# Edits to a minibinder against a Paenibacillus methyltransferase

The target was a type 11 methyltransferase from Paenibacillus, possibly a single domain of it, with this sequence: MYFTCFSDRDFNNGVGRKVEEGTYEYKKGKYAHFFTEKNLIEHFNDLNILETGSIKEYLTHAEKQQEYELRYIIVQNIG

The site consisted mainly of β-strands rich in aromatic residues, bordered by a lysine-rich turn and part of a helix. The starting binder had 83 residues: QKLKNRFRIVIPLTIEKLKDSSGKTYYVYRFDLYVYDKNTKDPPDRPVARHIVLSNSPYSKKELKKVFKKYKKYFRKSFKFLQ

Its fourth strand paired with target Y2 and T4, and the preceding loop reached target K27 and E57. Its second helix lay against target H43 and F44, and its tail met target E20. All structures and changes in binding described here were computed, not measured. Each design was built on the current lead, initially the starting binder, and its edits were carried forward only if it took over the lead.

1. The predicted effect of R50S on binding was favorable, and this design became the current lead. Arginine and serine made the same backbone hydrogen bond from the fourth strand to target T4, so the direct contact did not explain the gain. Nearby, binder A49 gained contact with target C5, perhaps reflecting a small adjustment of the strand.

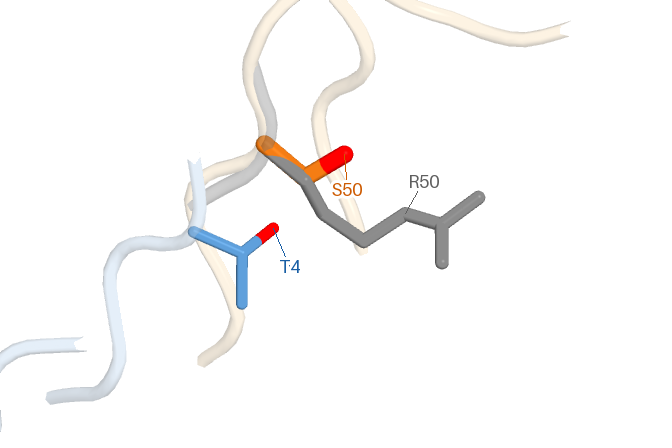
R50S beside target T4, with the old side chain gray, the new one orange and the target blue. Dashes in these pictures mark polar contacts in a single prediction; the text follows the consensus of the predictions, so the two can differ.

2. The binder with P43D/D45I/A49F/K77T was expected to bind far less avidly than the current lead. It could not be placed reliably on the target. Previously, binder P43 had hydrogen-bonded to target K30, D45 had paired with target K27, A49 had touched target F3 and C5, and K77 had held target H43. No single edit could be blamed.

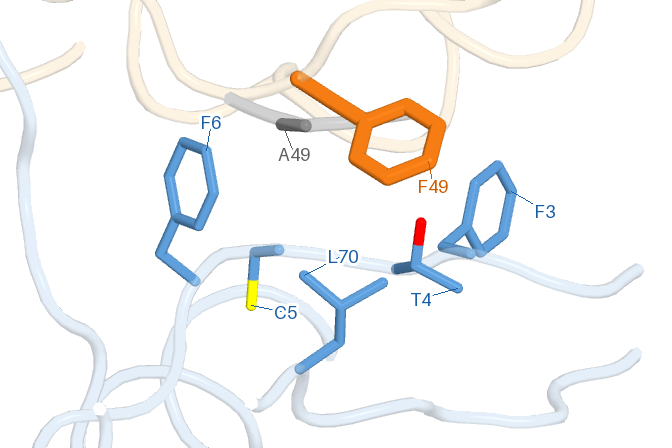
A49F with target F3, T4, C5, F6 and L70.

3. For T40N/A49V/S50R/H51I, the verdict was that predicted binding worsened. In the loop, N40 hydrogen-bonded to target K28 instead of G29. On the fourth strand, R50 kept its backbone bond, but V49 lost target C5 and I51 lost target F44. Binder V35 also lost its pairing with target Y31, suggesting a disturbance beyond the edited positions.

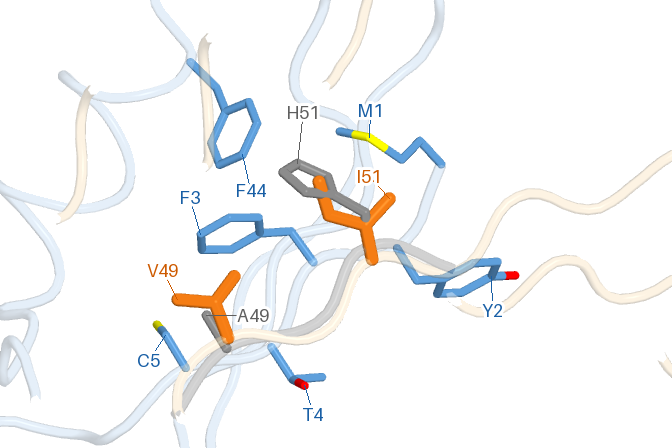
H51I and A49V with target M1, F3, C5 and F44.

4. The modelled effect of P44F/K80L on binding was favorable, and both edits joined the current lead. P44 had rested against target K30, whereas F44 found no stable partner. In the tail, L80 kept the backbone hydrogen bond to target E20 and added packing against it. That packing may have helped, although neither edit was tested alone.

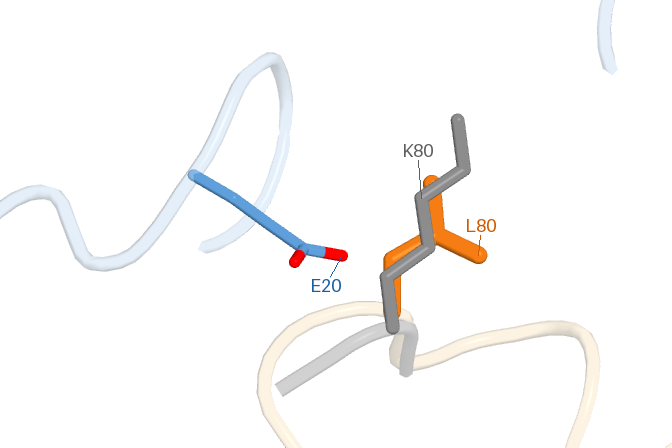
K80L beside target E20.

5. The binder with V48P was predicted to bind less avidly than the current lead. On the fourth strand, valine had nestled against target Y26 and A32. Proline kept A32 and gained packing and a backbone hydrogen bond with target F6, but lost Y26. The new contacts apparently did not make up for leaving that aromatic ring or constraining the strand.

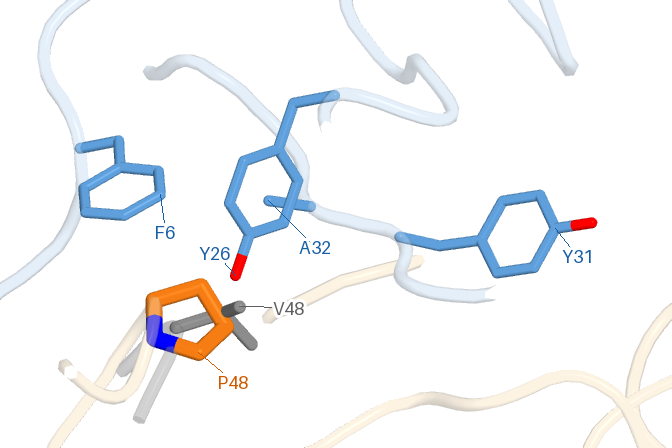
V48P among target F6, Y26, Y31 and A32.

6. For D42H/F79Y, predicted binding worsened sharply. Loop position 42 only grazed the target before and after. In the tail, F79 had sat against target T23, A32 and H33, while Y79 merely brushed the latter two. The added hydroxyl may have fitted poorly there, but the loss of negative charge near target K30 could also have mattered.

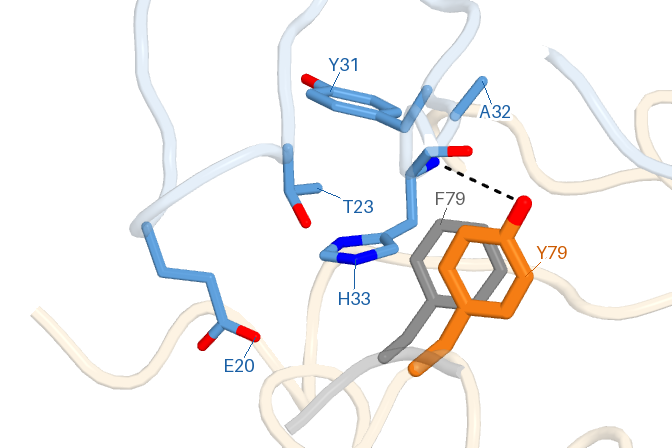
F79Y with target T23, A32 and H33.

7. The computed effect of V48A on binding was detrimental. Alanine still touched target A32 but, like proline, lost target Y26. This suggested that valine's branched side chain was useful for spanning the two.

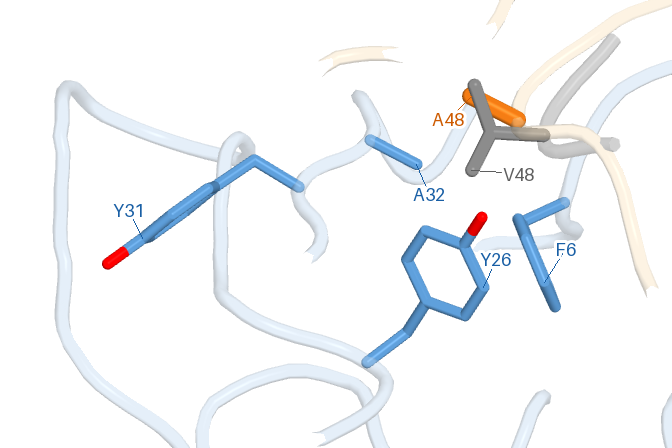
V48A among target F6, Y26, Y31 and A32.

8. The binder with D45I/R46V was expected to bind far less avidly than the current lead. No dependable bound arrangement emerged. In the lead's loop, D45 formed salt bridges with target K27 and K30, while R46 lay along target F6, L59 and Y68 and paired with E57. Branched hydrocarbons could supply neither charge, a plausible reason for the drop.

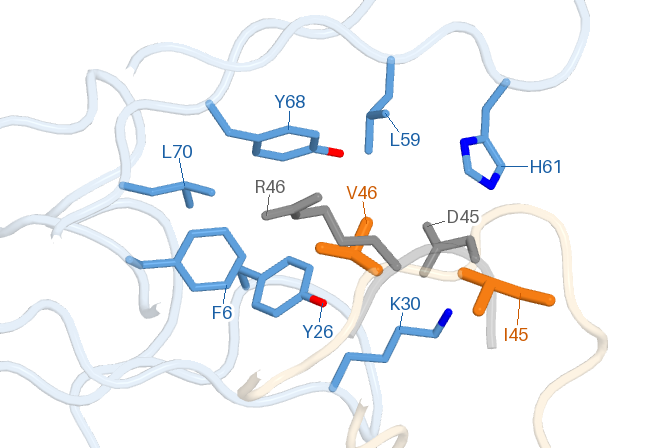
R46V and D45I with target F6, K30, L59 and Y68.

9. For H51Y, the predicted verdict was weaker binding. Tyrosine touched target M1, F3 and F44, just as histidine had. However, binder F75 lost target F3, and binder K77 lost its hydrogen bond to target H43. The larger ring on the strand may have nudged the neighboring binder helix.

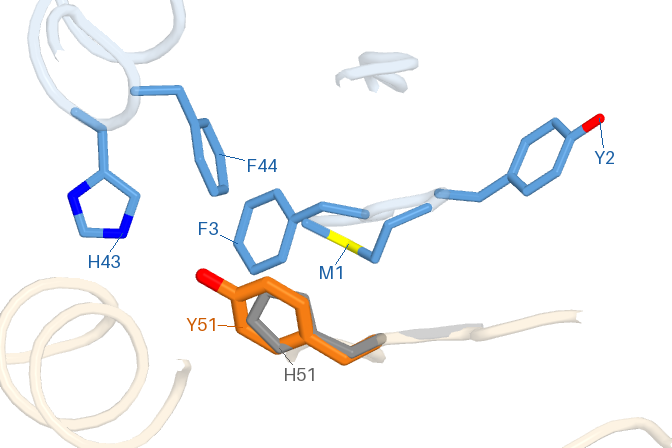
H51Y with target M1, F3, H43 and F44.

10. The predicted effect of D45E/V48L on binding was strongly detrimental. E45 preserved the lysine salt bridges and also reached target H61 and Y68. L48 traded target Y26 for F6 and Y31, while binder V35 and D37 lost their hydrogen bonds to Y31. Leucine may have crowded that neighboring strand, though a cost from the longer acid could not be excluded.

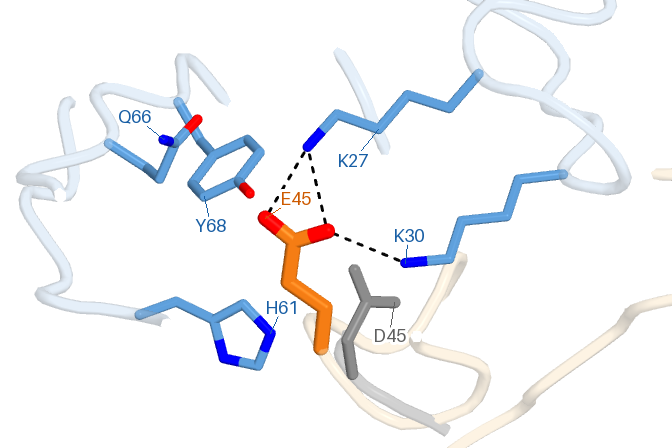
D45E with target K27, K30, H61 and Y68.

11. The binder with Y74W/S78H was predicted to bind less avidly than the current lead. On the second helix, Y74 had touched target H43, F44, D46 and L47, hydrogen-bonding to H43 and D46. Tryptophan met only target F3 and F44. H78 kept serine's hydrogen bond to target H43 and leaned against it, but binder K77 lost that residue. Together, the bulkier rings seemed to disrupt the helix's polar contacts.

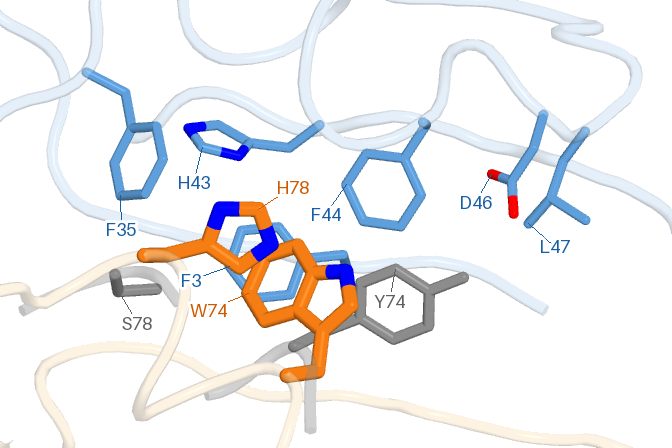
Y74W and S78H with target F3, H43, F44 and D46.

12. For V48A/S50R/H51I/L80K, predicted binding held steady, and the current lead was retained. A48 lost target Y26, I51 lost target F44, and K80 kept only its backbone bond to target E20. Position 50 stayed paired with target T4. The contacts did not explain the neutral result, given that V48A alone had hurt and R50S alone had helped.

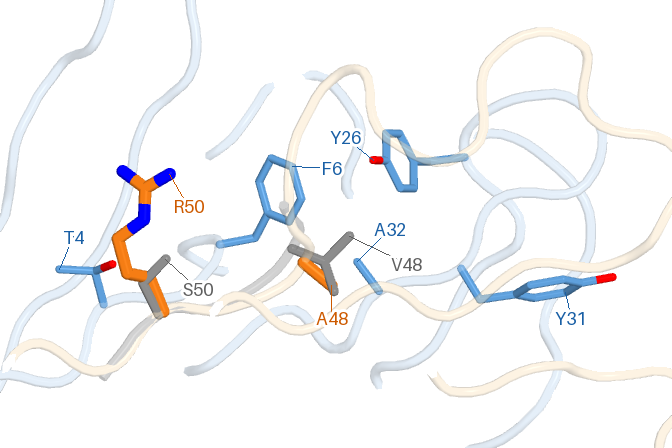
V48A and S50R with target T4, F6, Y26 and A32.

13. The modelled effect of V10S/T40D on binding was detrimental. D40 exchanged threonine's contacts with target K28 and G29 for a salt bridge to K30, while binder P43 and R46 lost their backbone bonds to that lysine. Position 10, on the first strand, had no lasting target contact either way. The cost could have come from the rearranged loop or from serine destabilizing the binder's own sheet.

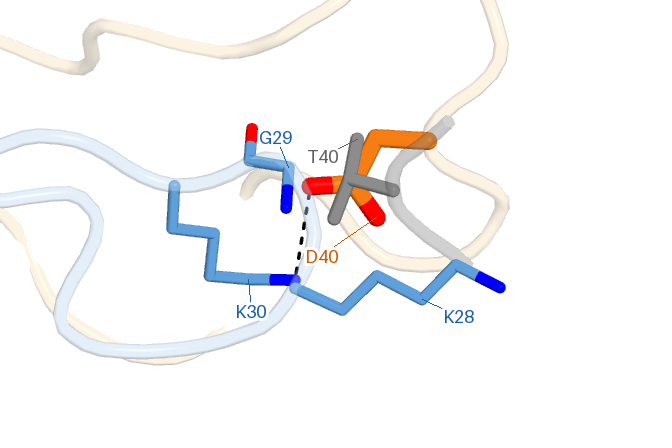
T40D beside target K28, G29 and K30.

14. The binder with D37L/S50Q/H51M/Y71K was expected to bind about as avidly as the current lead, and was not kept. L37 removed a negative charge near target E25 but gave up a hydrogen bond to target Y31, possibly offsetting effects. Q50 stayed paired with target T4, M51 kept target M1 and F3 but lost F44, and helix residue K71 still touched target M1.

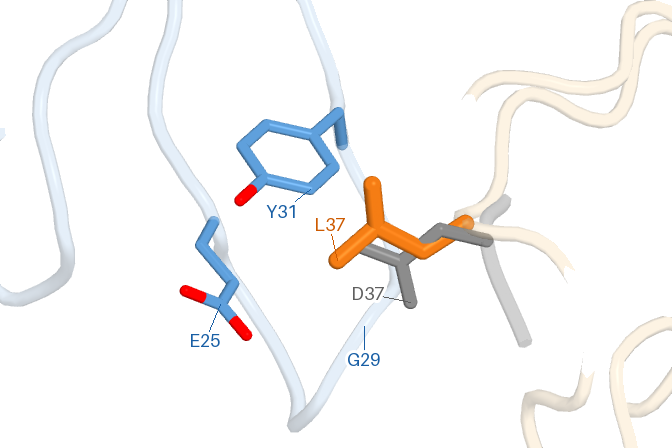
D37L with target E25, G29 and Y31.

15. For T40P/K41P/H51I/K70L, the verdict was that predicted binding improved, making this the current lead. The prolines only skimmed target K30, but binder N39 took over T40's hydrogen bond to target K28, D42 paired with target K30, and binder F44 reached target H61. I51 kept target M1 and F3 while losing target F44. On the helix, L70 replaced a hydrogen bond to target N77 with nonpolar contact against I78. A stiffer loop and this new packing were both plausible contributors, but neither was isolated.

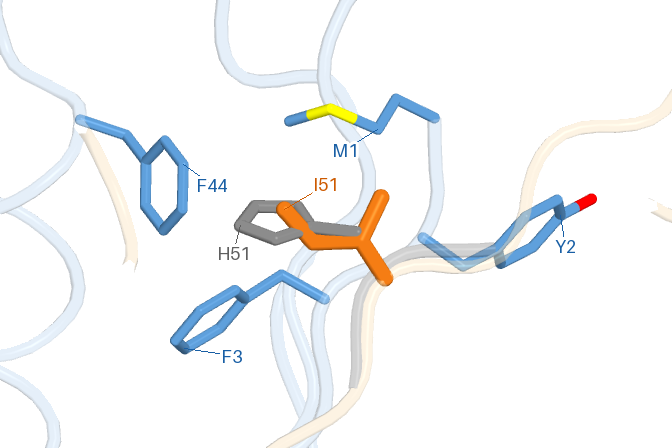
H51I with target M1, Y2, F3 and F44.

16. The computed effect of A49Y on binding was strongly detrimental. Tyrosine kept alanine's contacts with target F3 and C5, reached F35 and hydrogen-bonded to the H33 backbone. Meanwhile, binder V48 lost target F6, F79 lost target H33, and D42 lost its salt bridge. The space probably suited only a small side chain, consistent with the designs containing A49F and A49V.

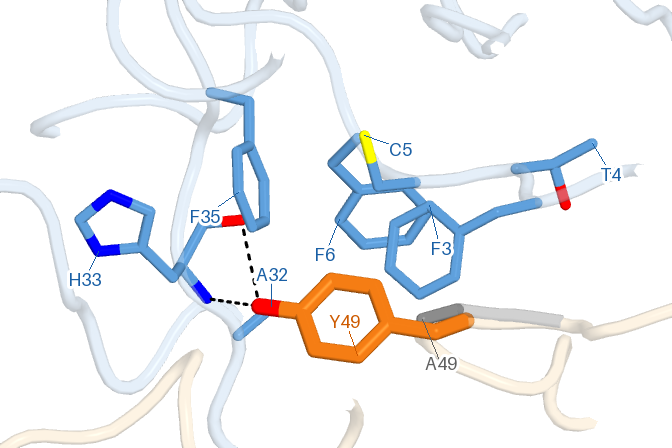
A49Y with target F3, C5, H33 and F35.

17. The binder with S50R/Y71A was predicted to bind about as avidly as the current lead, which stayed in place. R50 kept the backbone bond to target T4, while A71 lost tyrosine's contacts with target M1 and I78. Binder Y74 now reached M1 and binder K73 paired with target D46, which may have compensated.

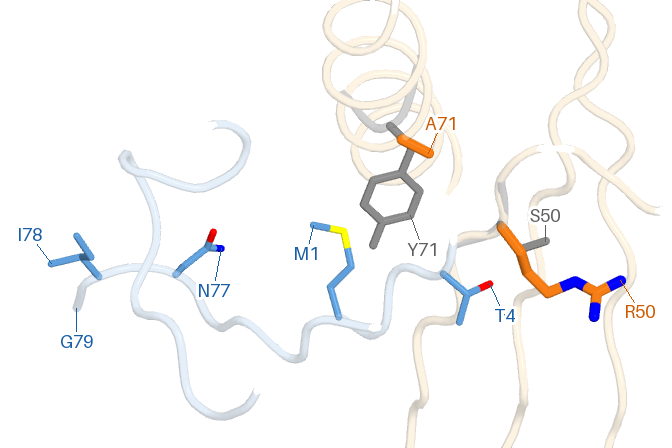
S50R and Y71A with target M1, T4 and I78.

18. For F44Y, predicted binding held steady, and the edit was not adopted. Both rings lay against target H61 from the binder's loop, and the hydroxyl added no evident interaction.

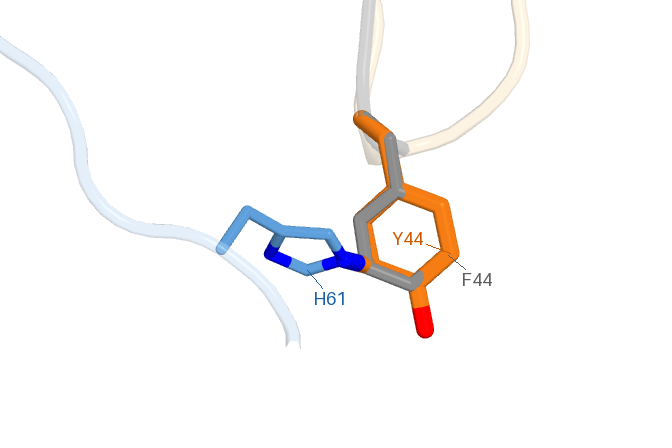
Binder F44Y beside target H61.

The best design overall was design 15, carrying T40P/K41P/P44F/R50S/H51I/K70L/K80L. Its interface was modelled with confidence, and it was predicted to bind far better than the start. Its sequence was: QKLKNRFRIVIPLTIEKLKDSSGKTYYVYRFDLYVYDKNPPDPFDRPVASIIVLSNSPYSKKELKKVFKLYKKYFRKSFLFLQ

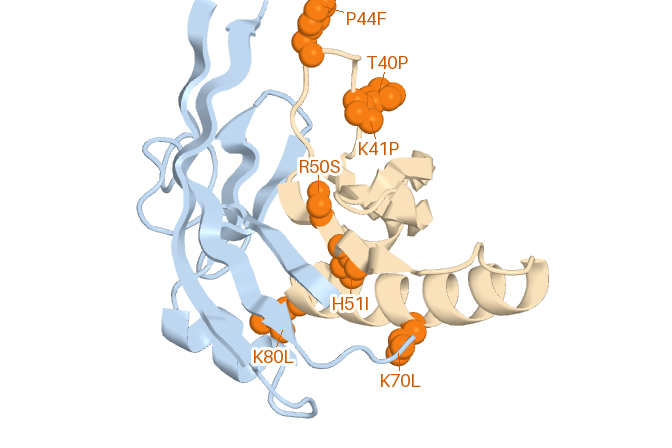
The final complex, with the target pale blue, the binder pale orange and side chains that differ from the start as orange spheres.

The predictions favored a binder whose backbone paired with the target at both Y2/T4 and G29/Y31, with modest side chains along the fourth strand. Valine suited position 48, reaching target Y26 where proline, alanine and leucine did not, and alanine suited 49. Serine beat arginine at 50 when tested alone, although that difference was not always apparent in combinations. Position 51 accommodated histidine, or isoleucine or methionine alongside other edits, against target M1 and F3.

Around that strand, the favored designs kept D45 near the target's lysines, R46 between the target's aromatic rings and E57, Y74 against target F44 and D46, and F79 against target A32 and H33. The evidence for these came from combined edits, as did that for prolines at 40 and 41, an aromatic ring at 44 and leucines at 70 and 80. The predictions argued against adding bulk at 48 or 49, placing tyrosine at 51, or removing the charges at 45 and 46 together. Extra contacts from a larger side chain were no advantage when its neighbors lost theirs.